Student: The target is a DUF2442 domain-containing protein from Gammaproteobacteria: MTLPKVSTVIAKPGYILVLKFTDGKTGEVCIAESLHGPLFEPLRKPENFLLAAVDDFGAVYWPLPECNHTPDYAPDALYRMLG

The starting nanobody, numbered sequentially, is: QVQLVESGGGLVQAGGSLRLSCAASGRSFRILSSGWFRQAPGKEREFVAVVIWEDGSTDYAHSVKGRFTISRDNAKNTVYLQMNSLKPEDTAVYYCAVQVERPRGQSRYYWGQGTQVTVSS

The two are predicted to dock like this:
């Protein structure tokens, strides 16, 4: 059993991530309820949220230039949200 | 590598129009999304508009809705920003950003160097 990996992410307005996984599963998830606390609150700004990208490990992250800490989202959590 | 060429900025009087272009070039790349951001002197960079390449869906900052239109040309790998009814507060350096798919689904953003838009009263 292998861990899910995101192959493609596109952020849409309304805190929506359009996802494709390496196993071919696709879908959209709304992560608005996750965007709280010091790490994730900055993503409520569209200029930050829309920068979602995929790292070398298949996780979604946001390369925010003003933060030393980079928000990320575990691919297995996102996979479960597609349900 | 992907290179971005921005054009179309300049000086315009209030009420006027400008059209910005941002052309992406390079070897073996696919655009996922693109957008425009702007930064006025002494202010934070702000989001202006975004277009999703696959389905053409768009969104805009509230301050520009109804006045600005983002569009793209798939064949030319070019994103446009049509700016109508320009106001002095639209004065800023405008940056395009292009999200590019890399092999095996990794993605990377490329940024233009910026083009100045100045709106005089």

None of these binders has been made or tested; all structures and binding effects are predictions.

What does R104L+Y109L do in the first trial?

Tutor: In CDR3, Arg104 has no steady contact, while Tyr109 rests on target Leu51 and hydrogen-bonds to target Leu50's backbone. The variant heavily underperforms in silico, with no reliable pose. Leucine lacks tyrosine's ring and hydroxyl, which may matter. The start remains the baseline.

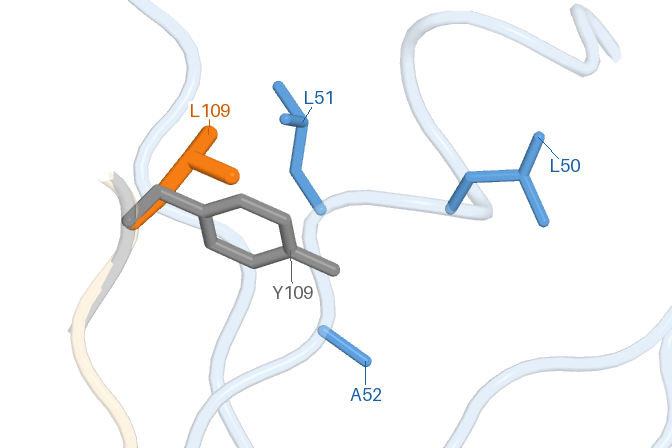
Y109L near target Leu50, Leu51 and Ala52, with the old side chain gray, the new one orange and target residues blue. In every panel, a dashed line is a polar contact in that particular model; a bond that most other predictions lack is treated as absent in the text.

Student: And L32I+I52M+D59E+Y109M?

Tutor: Besides Tyr109, this replaces CDR1's Leu32, against target Thr8 and Ile10, and CDR2's Ile52 and Asp59, against target Ile10/Lys12 and Pro13 respectively. Predicted affinity decreases sharply. No dependable complex emerges, so the cause is unclear.

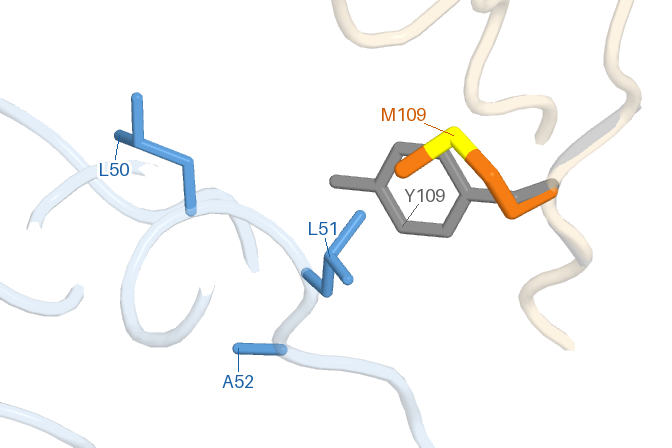
Y109M beside target Leu50, Leu51 and Ala52.

Student: What about L32P+I52M+S107R+Y109H?

Tutor: Three of those positions recur, joined by Ser107, which hydrogen-bonds to target Val54's backbone. The set is computed to be highly unfavorable, leaving the placement uncertain. Proline might distort CDR1, or arginine might crowd the target's strand.

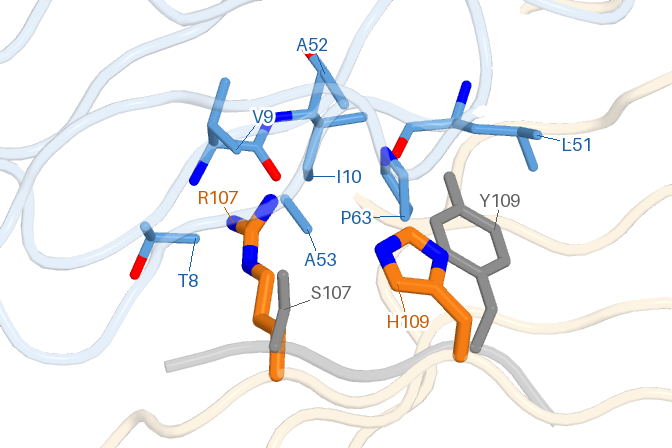
Y109H and S107R near target Thr8, Leu51 and Ala53.

Student: How does I52Y+Y109W fare?

Tutor: Ile52 lies on target Ile10 and Lys12, and Tyr109 on target Leu51. The modelled interaction gets much stronger, making this the baseline. Tyr52 keeps both contacts and hydrogen-bonds to target Ala11's backbone. Trp109 still covers Leu51 and now bonds to the target backbone at Leu51 and Ala52, while framework Phe37 also reaches Leu51. Tryptophan's broad ring and NH plausibly suit this hydrophobic patch edged with backbone, though either change could contribute.

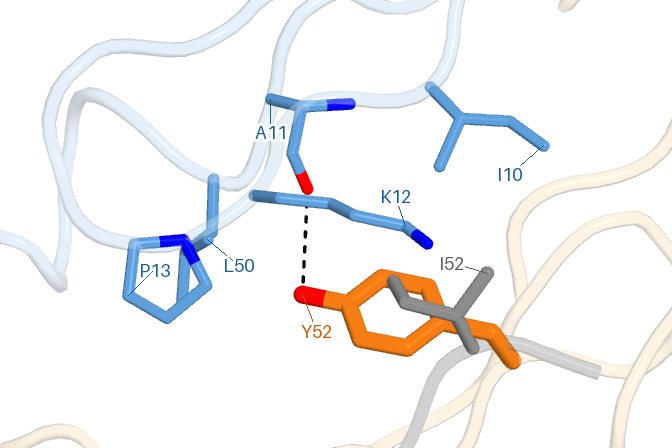
I52Y beside target Ile10, Ala11 and Lys12.

Student: What happens with Q106N+S107T?

Tutor: Gln106 now only grazes the target around Asp55 and Asp56, and Ser107 pairs backbones with target Val54. Predicted affinity increases, and both changes are kept. Asn106 sits against Asp55 and hydrogen-bonds to Asp56. Thr107 preserves the pairing and adds packing on target Thr8 and Val54. The shorter amide may fit better, and threonine favors strand geometry.

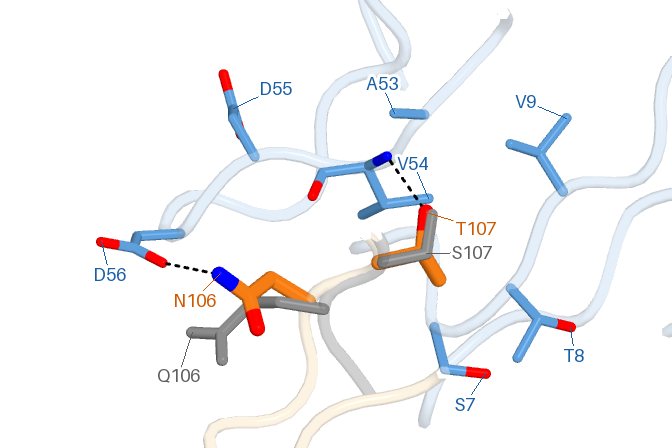
Q106N and S107T near target Thr8, Val54, Asp55 and Asp56.

Student: And L32F+Y52T?

Tutor: Leu32 touches target Thr8 and Ile10; Tyr52 touches target Ile10 and Lys12. The pair is predicted to destabilize the complex greatly, and no convincing pose remains. Phenylalanine may be too bulky, or threonine too small, for that strand's surface.

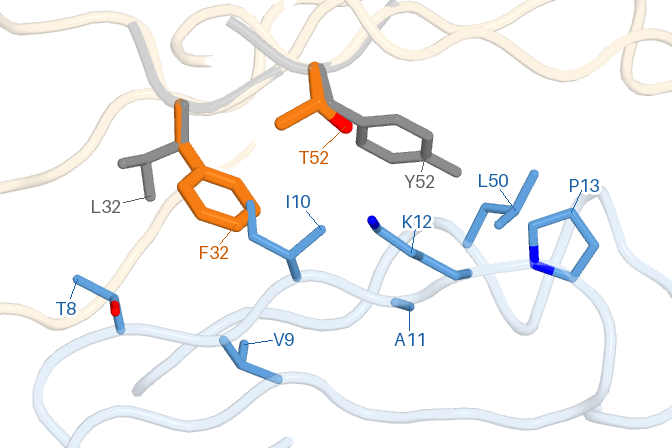
L32F and Y52T near target Thr8, Ile10 and Lys12.

Student: What comes of F29L+S33V+W53T+G105N?

Tutor: Phe29 and Trp53 have no lasting contacts, Ser33 brushes target Ile10, and Gly105 skims target Val6, Ser7 and Val54. This variant outperforms the baseline in silico and replaces it. Val33 packs on Ile10 and Asn105 on target Thr22, while Leu29 and Thr53 still lack steady contacts. Valine against isoleucine is a plausible hydrophobic gain, but it isn't isolated.

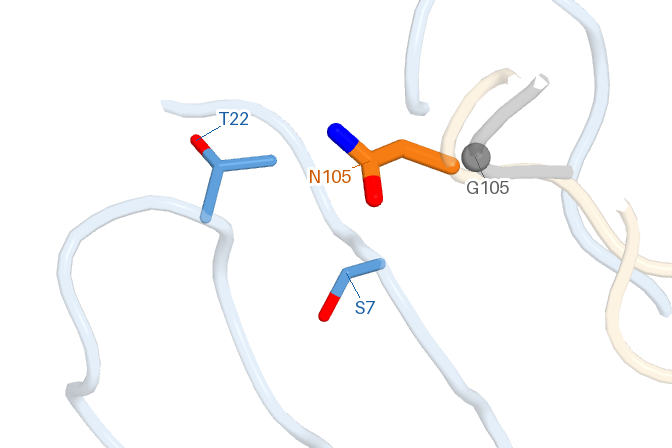
G105N near target Ser7 and Thr22.

Student: What about N105R+N106Y?

Tutor: Asn105 meets target Thr22, and Asn106 engages target Asp55 and Asp56. Here the modelled interaction gets far weaker. Arg105 hardly reaches those aspartates despite its positive charge, and Tyr106 touches them without the hydrogen bond. The binder shifts, breaking its Glu44's salt bridge to target Lys45, perhaps to accommodate the larger side chains.

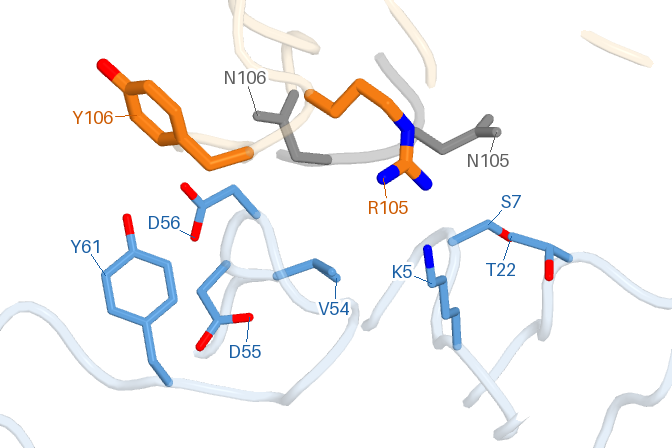
N105R and N106Y near target Thr22, Asp55 and Asp56.

Student: How about L32F+Y52M?

Tutor: Leu32 now rests on target Thr8 alone, and Tyr52 on target Ile10 and Lys12. Predicted affinity decreases steeply. Phe32 keeps Thr8, Met52 retains only Ile10, and binder Glu101 and Phe47 lose target Thr8 and Pro46 respectively. The larger ring may disturb neighboring packing, though methionine could also be responsible.

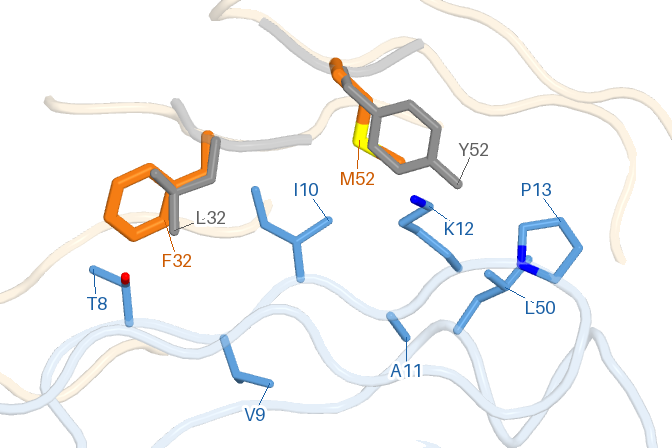
L32F and Y52M near target Thr8, Ile10 and Lys12.

Student: And N106G+W109R?

Tutor: Asn106 bonds to target Asp56, while Trp109 covers target Leu51 and bonds to the nearby backbone. The combination is computed to be very unfavorable, without a trustworthy pose. Glycine removes the amide, and arginine probably makes a poor partner for leucine.

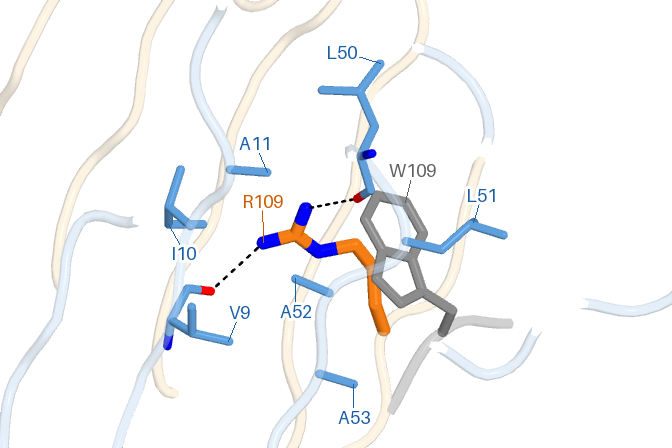
W109R near target Leu50, Leu51 and Ala52.

Student: What does T107P+W109R do?

Tutor: Thr107 pairs with target Val54, and Trp109 lies on target Leu51. In silico, this underperforms by a wide margin and yields no settled pose. Proline has no backbone NH for strand pairing, which may compound the loss of tryptophan.

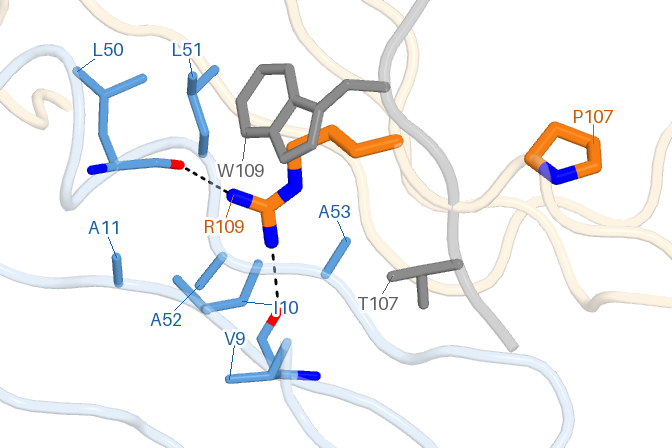
T107P and W109R near target Leu51, Ala52 and Ala53.

Student: What about Y52D+T107V?

Tutor: Tyr52 covers target Ile10 and Lys12; Thr107 packs against and hydrogen-bonds to target Val54. The changes are predicted to destabilize the complex severely, leaving its geometry unresolved. Aspartate may suit Ile10 poorly, and valine keeps threonine's shape but lacks its hydroxyl.

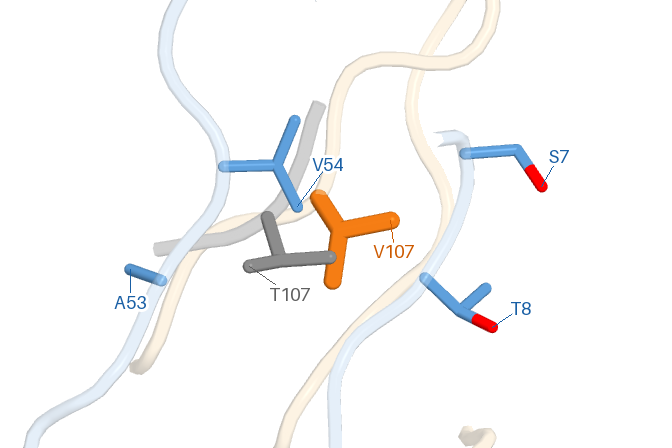
T107V near target Thr8, Ala53 and Val54.

Student: And N106R+T107G?

Tutor: Asn106 holds target Asp55 and Asp56, and Thr107 holds target Val54. The modelled interaction becomes much weaker. Arg106 takes over the backbone pairing with Val54 but forms no salt bridge, and Gly107 only skims target Ala52 and Ala53. CDR3 seems to slip, and a new salt bridge from binder Asp55 to target Lys12 doesn't compensate.

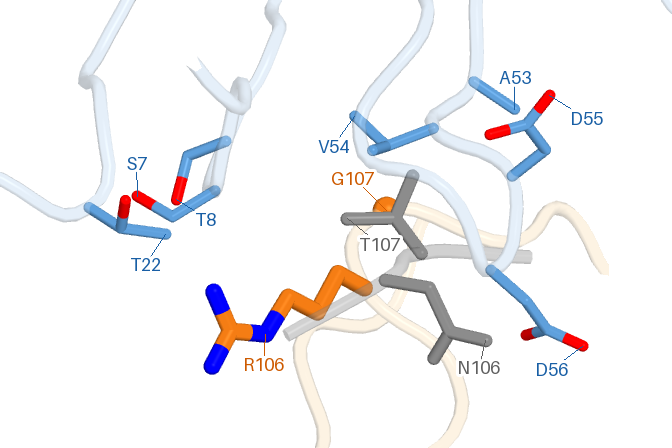
N106R and T107G near target Val54, Asp55 and Asp56.

Student: How does L32E+D55Y+Q99I+N106Y fare?

Tutor: Leu32 touches target Thr8, binder Asp55 grazes target Lys12, Gln99 bonds to the target backbone at Val9 and Ala52, and Asn106 bonds to target Asp56. There is a large decrease in predicted affinity. The pose moves, Ile99 lands on target Leu51, and the other new residues find no steady partner. Isoleucine cannot make glutamine's hydrogen bonds, one possible cause.

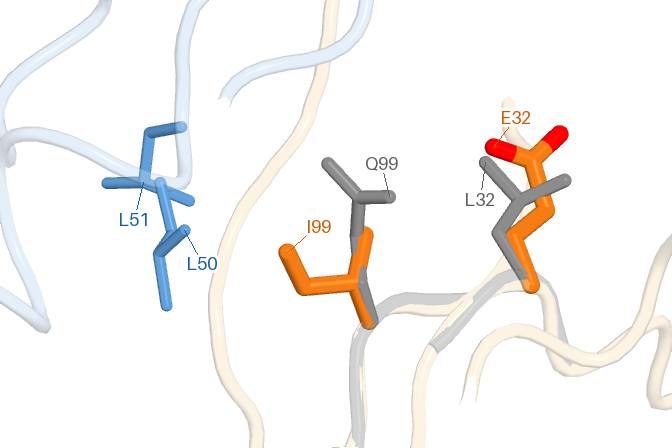
Q99I and L32E, with target Leu50 and Leu51.

Student: What happens with Y52I+N105G?

Tutor: Tyr52 touches target Ile10 and Lys12, and Asn105 target Thr22. Predicted affinity is about unchanged, so the baseline stays. Ile52 keeps only Ile10, Gly105 makes glancing contacts, and Gln99 loses its bond to target Ala52. Unless opposing effects cancel, the earlier gains probably owe more to Trp109 and to the other changes accompanying Asn105, perhaps Val33.

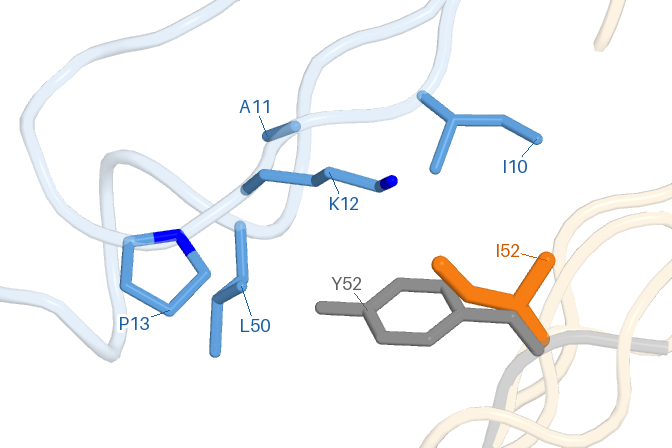
Y52I beside target Ile10 and Lys12.

Student: And L32F+S57L+D59E+T107D?

Tutor: Leu32 meets target Thr8, Ser57 brushes target Lys12, Asp59 rests on target Pro13, and Thr107 pairs with target Val54. This set is computed to be strongly unfavorable, with no credible pose. Aspartate may disrupt the strand pairing, though Phe32 also accompanies other large losses.

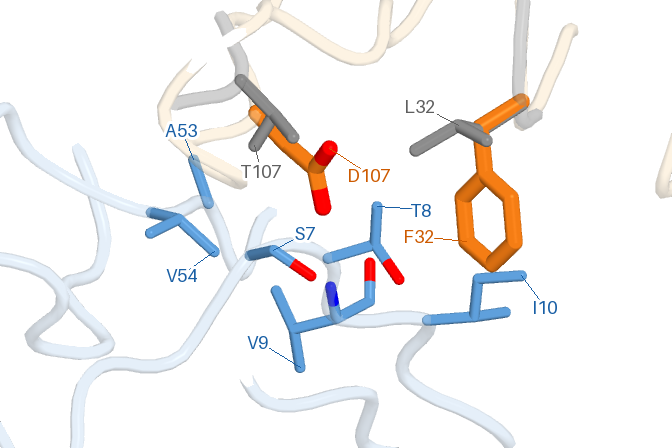
L32F and T107D near target Thr8, Ile10 and Val54.

Student: Which design is best overall?

Tutor: The one carrying F29L+S33V+I52Y+W53T+G105N+Q106N+S107T+Y109W, which far outperforms the start in silico and has a confidently modelled interface: QVQLVESGGGLVQAGGSLRLSCAASGRSLRILVSGWFRQAPGKEREFVAVVYTEDGSTDYAHSVKGRFTISRDNAKNTVYLQMNSLKPEDTAVYYCAVQVERPRNNTRWYWGQGTQVTVSS

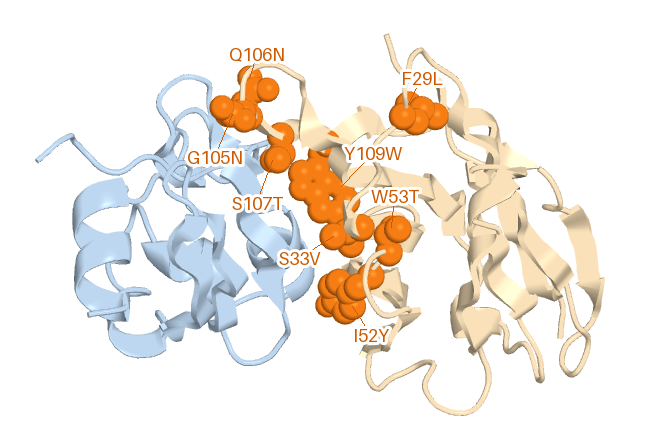
The final complex, with the target pale blue, the binder pale orange and side chains that differ from the start as orange spheres.

Student: What does this target want from a binder?

Tutor: The predictions favor aromatic cover for the target's Pro46–Leu51 helix, from Trp109 and framework Phe37, Phe47 and Trp111, with Glu44 pairing with target Lys45. They also favor polar CDR3 anchors: Gln99 on the target backbone, compact Asn106 at target Asp56, and Thr107 alongside target Val54. Target Thr8 and Ile10 suit modest hydrophobic partners, Leu32 and Val33, plus tyrosine or isoleucine at binder position 52. Position 105 accepts asparagine or glycine.

The choices to avoid are replacing the large aromatic at 109, putting bulk at 106 or phenylalanine at 32, and using proline, glycine, valine or a charged residue at 107. Every trial combines changes, so these preferences remain inferences.